Mutating a nanobody against a DUF1488 protein

The target was a DUF1488 domain-containing protein from the Rhizobium/Agrobacterium group.

Target sequence: MALSFPNSSRSYDETHSRIRFLGYDGMFEVRFYVPAEVLTAGLSHWTASESDYLASFDALRSKILDAAKSAYKSRPNRSITLALEHFK

Starting nanobody, numbered sequentially along the chain: EVQLVESGGGLVQTGDSLRLSCAASGSISDVVMEAWFRQAPGKQRELVARVNVAGNTYYADFAKVRFTISRDTAKQTVYLQMSSLRPEDTAVYYCAVFGLTWSYWGQGTQVTVSS

Modelled complex:
Amino acid sequence: MALSFPNSSRSYDETHSRIRFLGYDGMFEVRFYVPAEVLTAGLSHWTASESDYLASFDALRSKILDAAKSAYKSRPNRSITLALEHFK
Amino acid sequence: EVQLVESGGGLVQTGDSLRLSCAASGSISDVVMEAWFRQAPGKQRELVARVNVAGNTYYADFAKVRFTISRDTAKQTVYLQMSSLRPEDTAVYYCAVFGLTWSYWGQGTQVTVSS
Repeated sequence: MALSFPNSSRSYDETHSRIRFLGYDGMFEVRFYVPAEVLTAGLSHWTASESDYLASFDALRSKILDAAKSAYKSRPNRSITLALEHFK
Repeated sequence: EVQLVESGGGLVQTGDSLRLSCAASGSISDVVMEAWFRQAPGKQRELVARVNVAGNTYYADFAKVRFTISRDTAKQTVYLQMSSLRPEDTAVYYCAVFGLTWSYWGQGTQVTVSS
């Protein structure tokens, strides 16, 4: 039942301007995405680099994982894209 | 509630240096980015420099050689070291601190560079 994040890996998808990371519900893999827009509080994506987005993700990891757990609990899915509404 | 207070501005001559400081009045957590902006009379506010939480920096073209952004995490203070100042650098300089869903902005400090 509980979603887990056994490793801290994440990757940046420049084509879609988002970060991907994985969670697990038991043996089932759940893919999560954080749009770059979410990571920069509305700053233009063209002014930020991949390293900026990854640094923001790492700094905010606890809050991002909490949002991922909440989003998954509300509407379980194998692929979830987080939005600002998932952060409180 | 957090307030950002800029200091270090003033009237200087072409070629002088100034160091601007921006100190936070309260505890800030979950900072993503810290930045300096400037706004000259009749112009739009523009980014001068920014630093992300990992320490990576970015500078506007006009600032790349002459300005350096840095921070002291223990003091919750961000700095802008400006050297070789020119009259076109005359502006109000603002610091800003960004988190995921929030931002704080200072009230600005005037920098005036005379010829």

All structures and binding outcomes here came from a model, and none was measured.

The first candidate combined M33L in CDR1, N56E in CDR2 and F98T in CDR3. Against the starting design, its predicted binding was equivalent. Neither nanobody could be placed on the target with confidence, so the start remained the current lead.

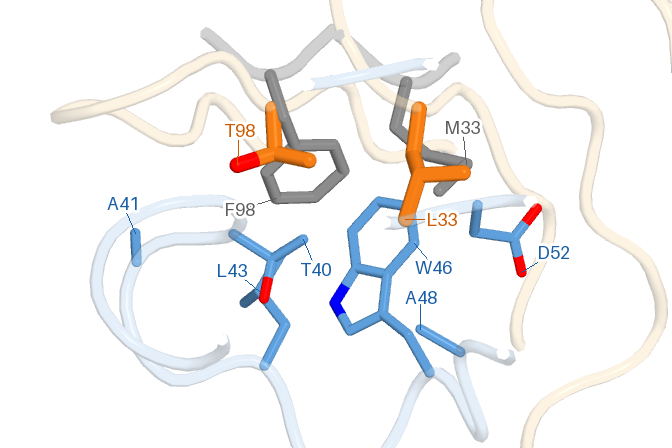
F98T and M33L near target Thr40, Leu43 and Asp52, with old side chains gray, new ones orange and target residues blue. Each close-up shows one of several predicted models, with close polar atoms joined by dashes; the text follows the consensus of the predictions, so the two can differ.

With N52G applied to CDR2, predicted binding stayed flat. Removing the amide side chain left the binding position just as uncertain.

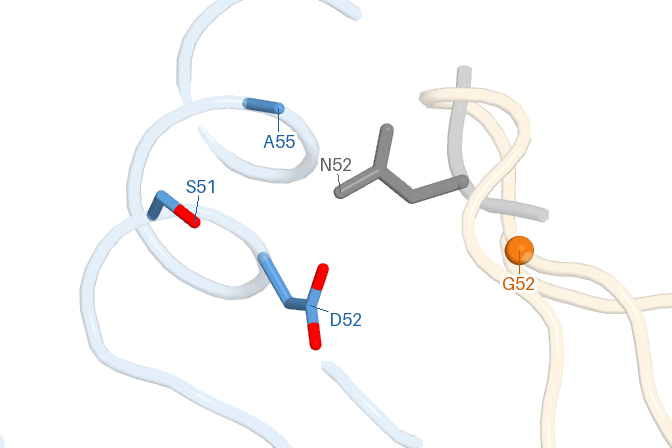
N52G with target Ser51, Asp52 and Ala55.

When A54G and N56S in CDR2 were introduced with G99K in CDR3, the modelled complex was about the same. Two smaller residues and an added positive charge produced no dependable interface.

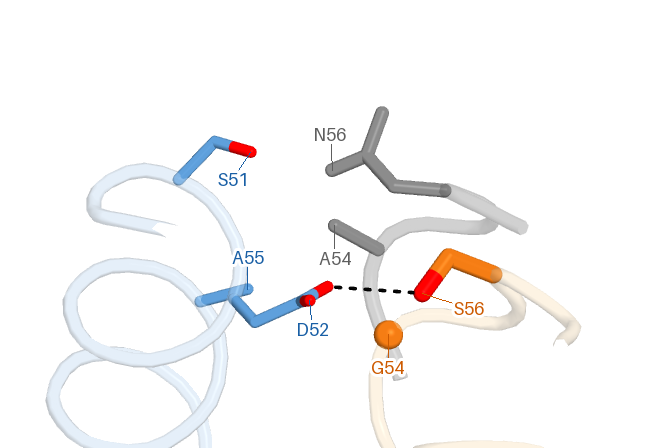
N56S and A54G with target Ser51, Asp52 and Ala55.

Introducing D30G and M33H in CDR1 with N56S in CDR2 left the predicted affinity essentially unchanged. Again, there were no reliable contacts to interpret.

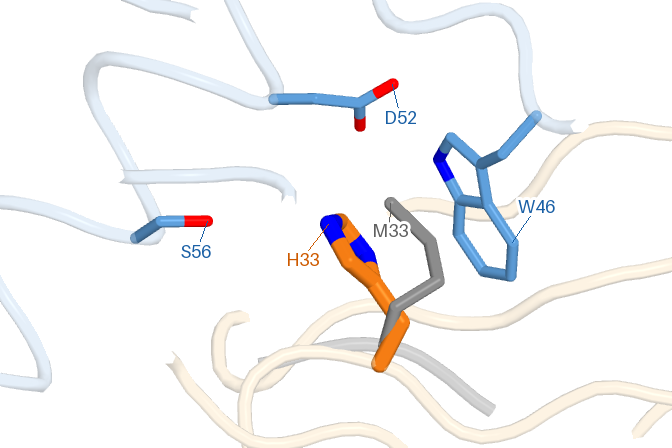
M33H with target Trp46, Asp52 and Ser56.

The next candidate carried V32Y in CDR1, and its computed binding was worse than the current lead's. Tyrosine is much bulkier than valine, but with both placements uncertain, the contacts could not explain the loss.

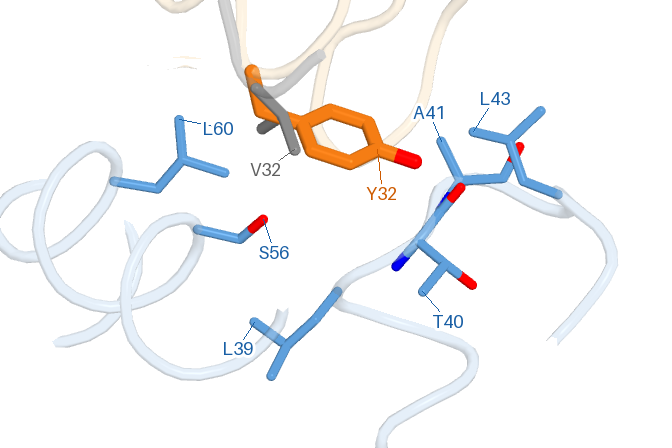
V32Y with target Thr40, Leu43, Ser56 and Leu60.

With D30F applied to CDR1, expected binding held roughly level. The new ring did find a place against target Leu60 and Lys63, whose long aliphatic stem can support hydrophobic packing. That brought no clear gain, and the mutation was dropped.

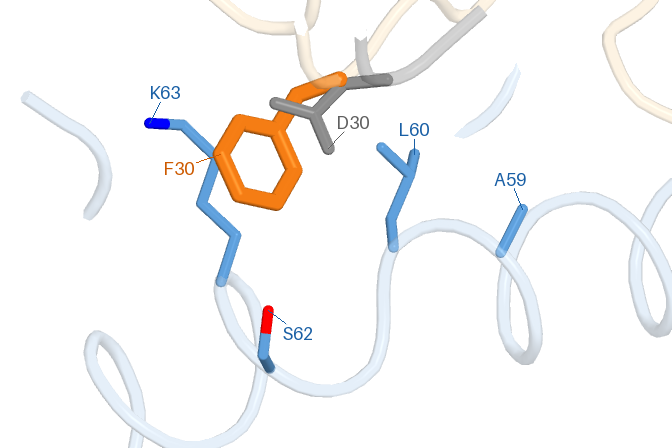
D30F with target Leu60 and Lys63.

When V53I was introduced in CDR2, the predicted complex was no tighter or weaker. One extra carbon did not settle the nanobody onto a site.

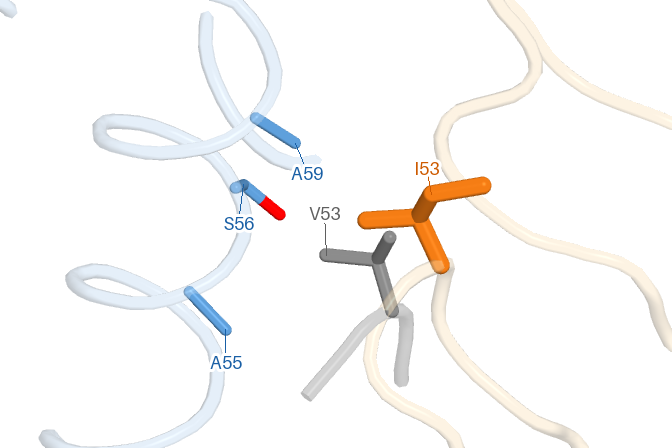
V53I with target Ala55, Ser56 and Ala59.

Introducing T101G into CDR3 increased the predicted affinity. The nanobody now had a defined placement, although Gly101 itself only grazed target Leu84. Glycine has no side chain and allows backbone angles that threonine resists, so it may have let the loop approach the target more closely. This candidate became the current lead.

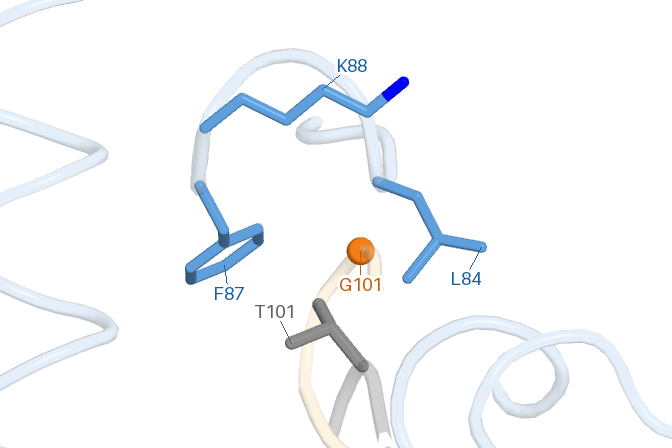
T101G with target Leu84, Phe87 and Lys88.

Next came F98W, also in CDR3, which was predicted to bind far better than the current lead. Phe98 had rested against target Ala41, Leu43 and Trp46. Trp98 kept the Leu43 contact and made a hydrogen bond to the backbone of Ala41, in the same target loop. Tryptophan offers both a broad hydrophobic face and a ring NH, a useful pairing beside a loop with exposed backbone.

The whole nanobody also shifted. Its Asp30, Val32 and Met33 gained packing against target Leu60, Ser56 and Asp52, respectively, while Met33 left target Thr40 and Val53 left target Ser56. The gain may therefore have reflected the new seating as well as the local bond. F98W was carried forward.

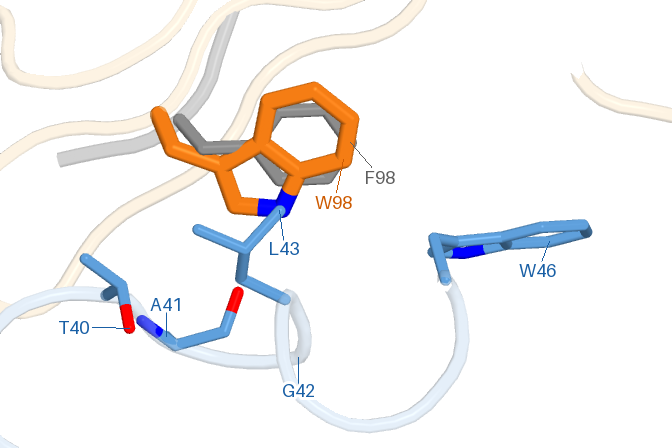
F98W with target Ala41, Leu43 and Trp46, the earlier binder laid onto the new pose.

With V32T and M33L in CDR1 and W102L in CDR3 applied together, predicted binding went up. Val32 had touched target Thr40, Ser56 and Leu60. Thr32, similar in shape but bearing a hydroxyl, kept the latter two contacts and hydrogen-bonded to Ser56. Leu33 retained methionine's contact with target Asp52 and added one with Leu43. Leu102, like the tryptophan before it, merely brushed target Ala41.

Elsewhere, the nanobody's Arg50 settled against target Ala48, and its Leu100 formed a backbone-to-backbone hydrogen bond with target Leu39. Its Asp30 lost packing against target Leu60 and Lys63. No single mutation could be credited, and all three passed into the current lead.

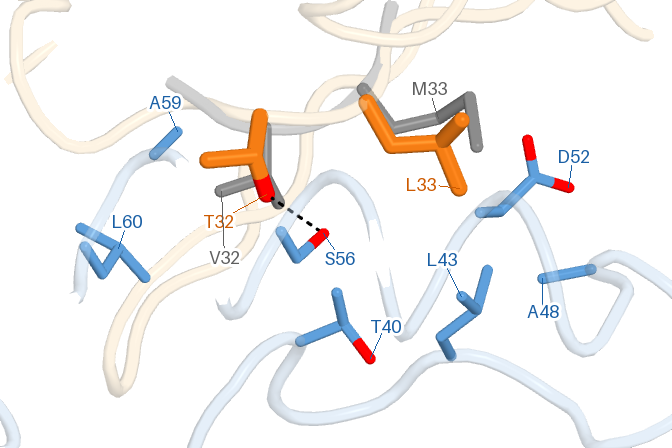
V32T and M33L with target Leu43, Asp52, Ser56 and Leu60.

When W98F was introduced, restoring the original CDR3 residue, the modelled complex was weaker. In the current lead, Trp98 lay against target Thr40 and Leu43, with the earlier Ala41 bond no longer evident. Phe98 touched the same two residues, so the contacts did not explain the difference, although the larger ring may have covered them better. Trp98 stayed.

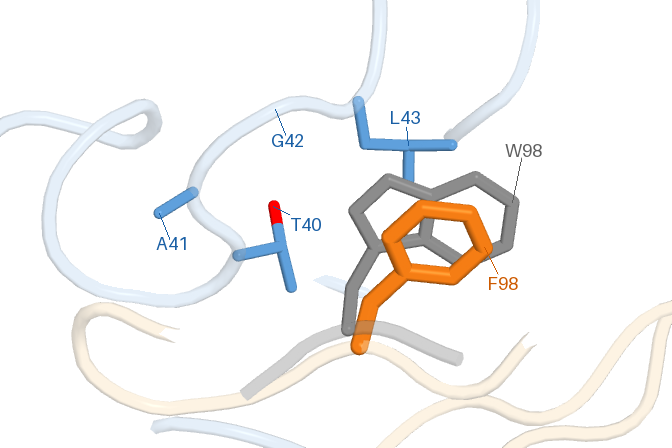
W98F with target Thr40 and Leu43.

Introducing G101V into CDR3 sharply decreased the predicted affinity. In the current lead, Gly101 made a backbone-to-backbone hydrogen bond with target Val38. Val101 kept it and added packing on target Leu84, but the neighboring bond from binder Leu100 to target Leu39 disappeared. New contacts from binder Asp30 and Phe37 did not compensate. A branched side chain probably disturbed the fit of the loop, and the candidate was set aside.

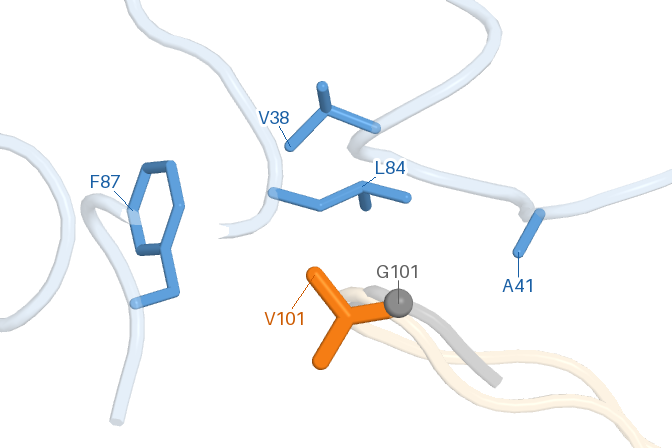
G101V with target Val38, Leu84 and Phe87.

G101P, at the same position, was computed to bind far worse than the current lead. The bond to target Val38 vanished, and Pro101 made only glancing contact with target Lys63, Leu84, Phe87 and Lys88. Proline lacks a backbone NH and restricts the chain's angles, and either could have spoiled the pairing. The changes reached CDR1, where Thr32 lost its bond to target Ser56 and Leu33 left target Asp52. Gly101 was retained.

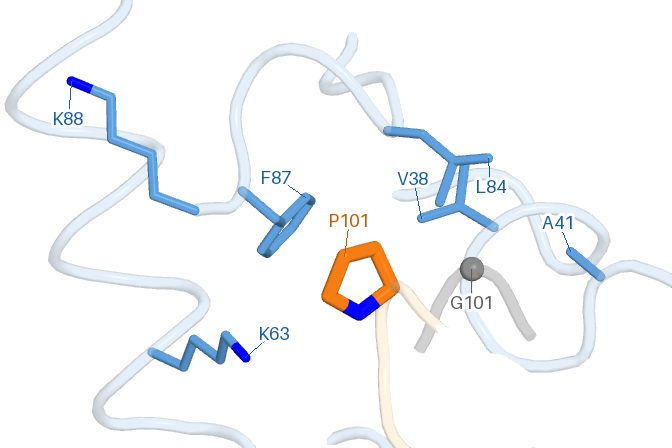
G101P with target Val38, Leu84, Phe87 and Lys88.

With L100T applied to CDR3, predicted binding fell steeply. Leu100 had nestled among target Val38, Leu60 and Phe87 while its backbone bonded to Leu39. The shorter, more polar Thr100 kept only the Phe87 contact, and binder Arg50 also lost its packing on target Thr47 and Ala48. Leucine apparently filled a hydrophobic patch and held the backbone in position for its bond. The current lead was unchanged.

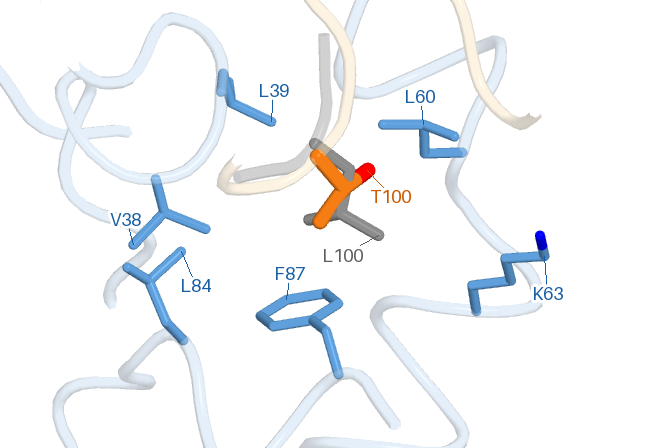
L100T with target Val38, Leu39, Leu60 and Phe87.

When W98T was introduced in CDR3, the modelled complex was far weaker. Thr98 touched target Thr40 and Trp46 and hydrogen-bonded to the Ala41 backbone, but gave up Leu43. Binder Leu33 also left target Leu43 and gained contact with Trp46, and binder Arg50 lost packing on target Thr47 and Ala48. A bond to Ala41 was evidently not enough. The order of tryptophan, then phenylalanine, then threonine suggested that a large hydrophobic surface mattered more, and Trp98 was kept.

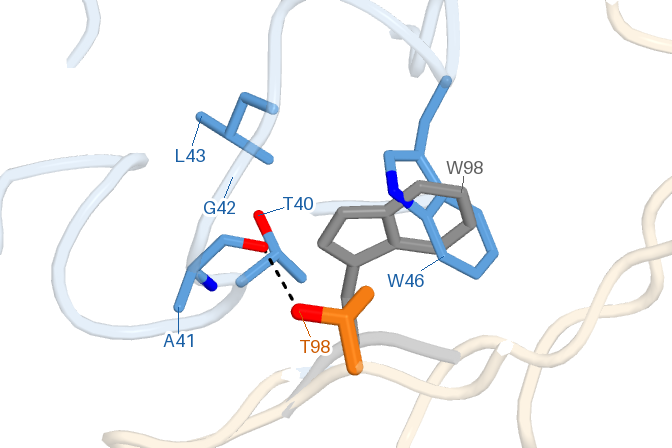
W98T with target Thr40, Ala41, Leu43 and Trp46.

Introducing G101H into CDR3 decreased the predicted affinity. His101 leaned on target Leu84 and Phe87 but lost glycine's backbone bond to Val38, so the current lead stood. Valine had kept that bond and fared worse still, which meant the bond alone could not explain the preference. Since glycine also outperformed threonine and proline, the likelier requirement was its small size or its backbone freedom.

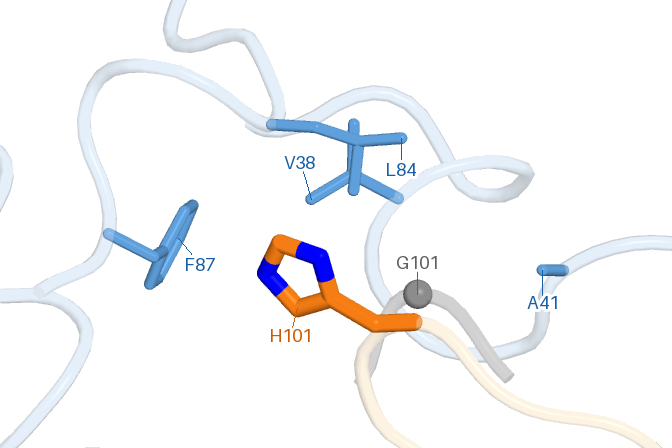
G101H with target Val38, Leu84 and Phe87.

Another candidate combined L33Y in CDR1, V53E in CDR2 and S103M in CDR3, and its predicted binding was far worse than the current lead's. Leu33 had packed against target Leu43 and Asp52, Val53 had covered target Ala55 and Ala59, and Ser103 had only skimmed target Ala41. The candidate could no longer be placed reliably. Tyrosine may have been too bulky, or glutamate's charge ill suited to two alanines, but the three effects could not be separated. None was kept.

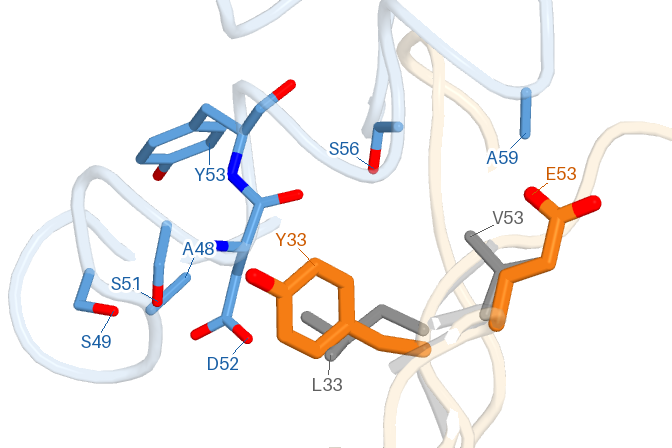
L33Y and V53E with target Asp52, Ser56 and Ala59, the variant laid onto the earlier design's pose.

The best design overall carried V32T, M33L, F98W, T101G and W102L. It was predicted to bind far better than the start, and its interface was modelled with confidence.

Final sequence: EVQLVESGGGLVQTGDSLRLSCAASGSISDVTLEAWFRQAPGKQRELVARVNVAGNTYYADFAKVRFTISRDTAKQTVYLQMSSLRPEDTAVYYCAVWGLGLSYWGQGTQVTVSS

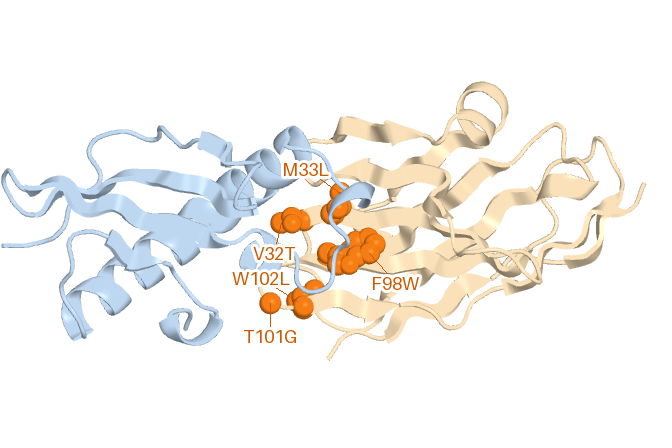
The final complex, with the target pale blue, the binder pale orange and the mutated side chains as orange spheres.

Against this target, the predictions favored three neighboring CDR3 features. Binder position 98 needed a large aromatic side chain, with tryptophan the best tried, against target Thr40 and Leu43. Position 100 suited leucine, which reached target Val38, Leu60 and Phe87. Position 101 suited glycine, allowing the backbone at 100 and 101 to pair with target Leu39 and Val38.

The other loops lay mainly along the target helix running from Asp52 to Lys63, though their individual contributions were less firmly established. In CDR1, Asp30 formed a salt bridge with target Lys63, the small polar Thr32 bonded to target Ser56, and Leu33 packed on target Leu43 and Asp52. In CDR2, Arg50 and Asn52 met target Asp52 with a salt bridge and a hydrogen bond, Arg50 also bonded to the target's Thr47 backbone, and Val53 covered target Ala55 and Ala59.

The predictions disfavored smaller residues at binder position 98, a short polar one at 100, every alternative to glycine tried at 101, tyrosine at 32 in the starting design, and the combination of L33Y, V53E and S103M. They favored preserving the hydrophobic anchors and backbone pairing of CDR3 over adding side-chain contacts at their expense.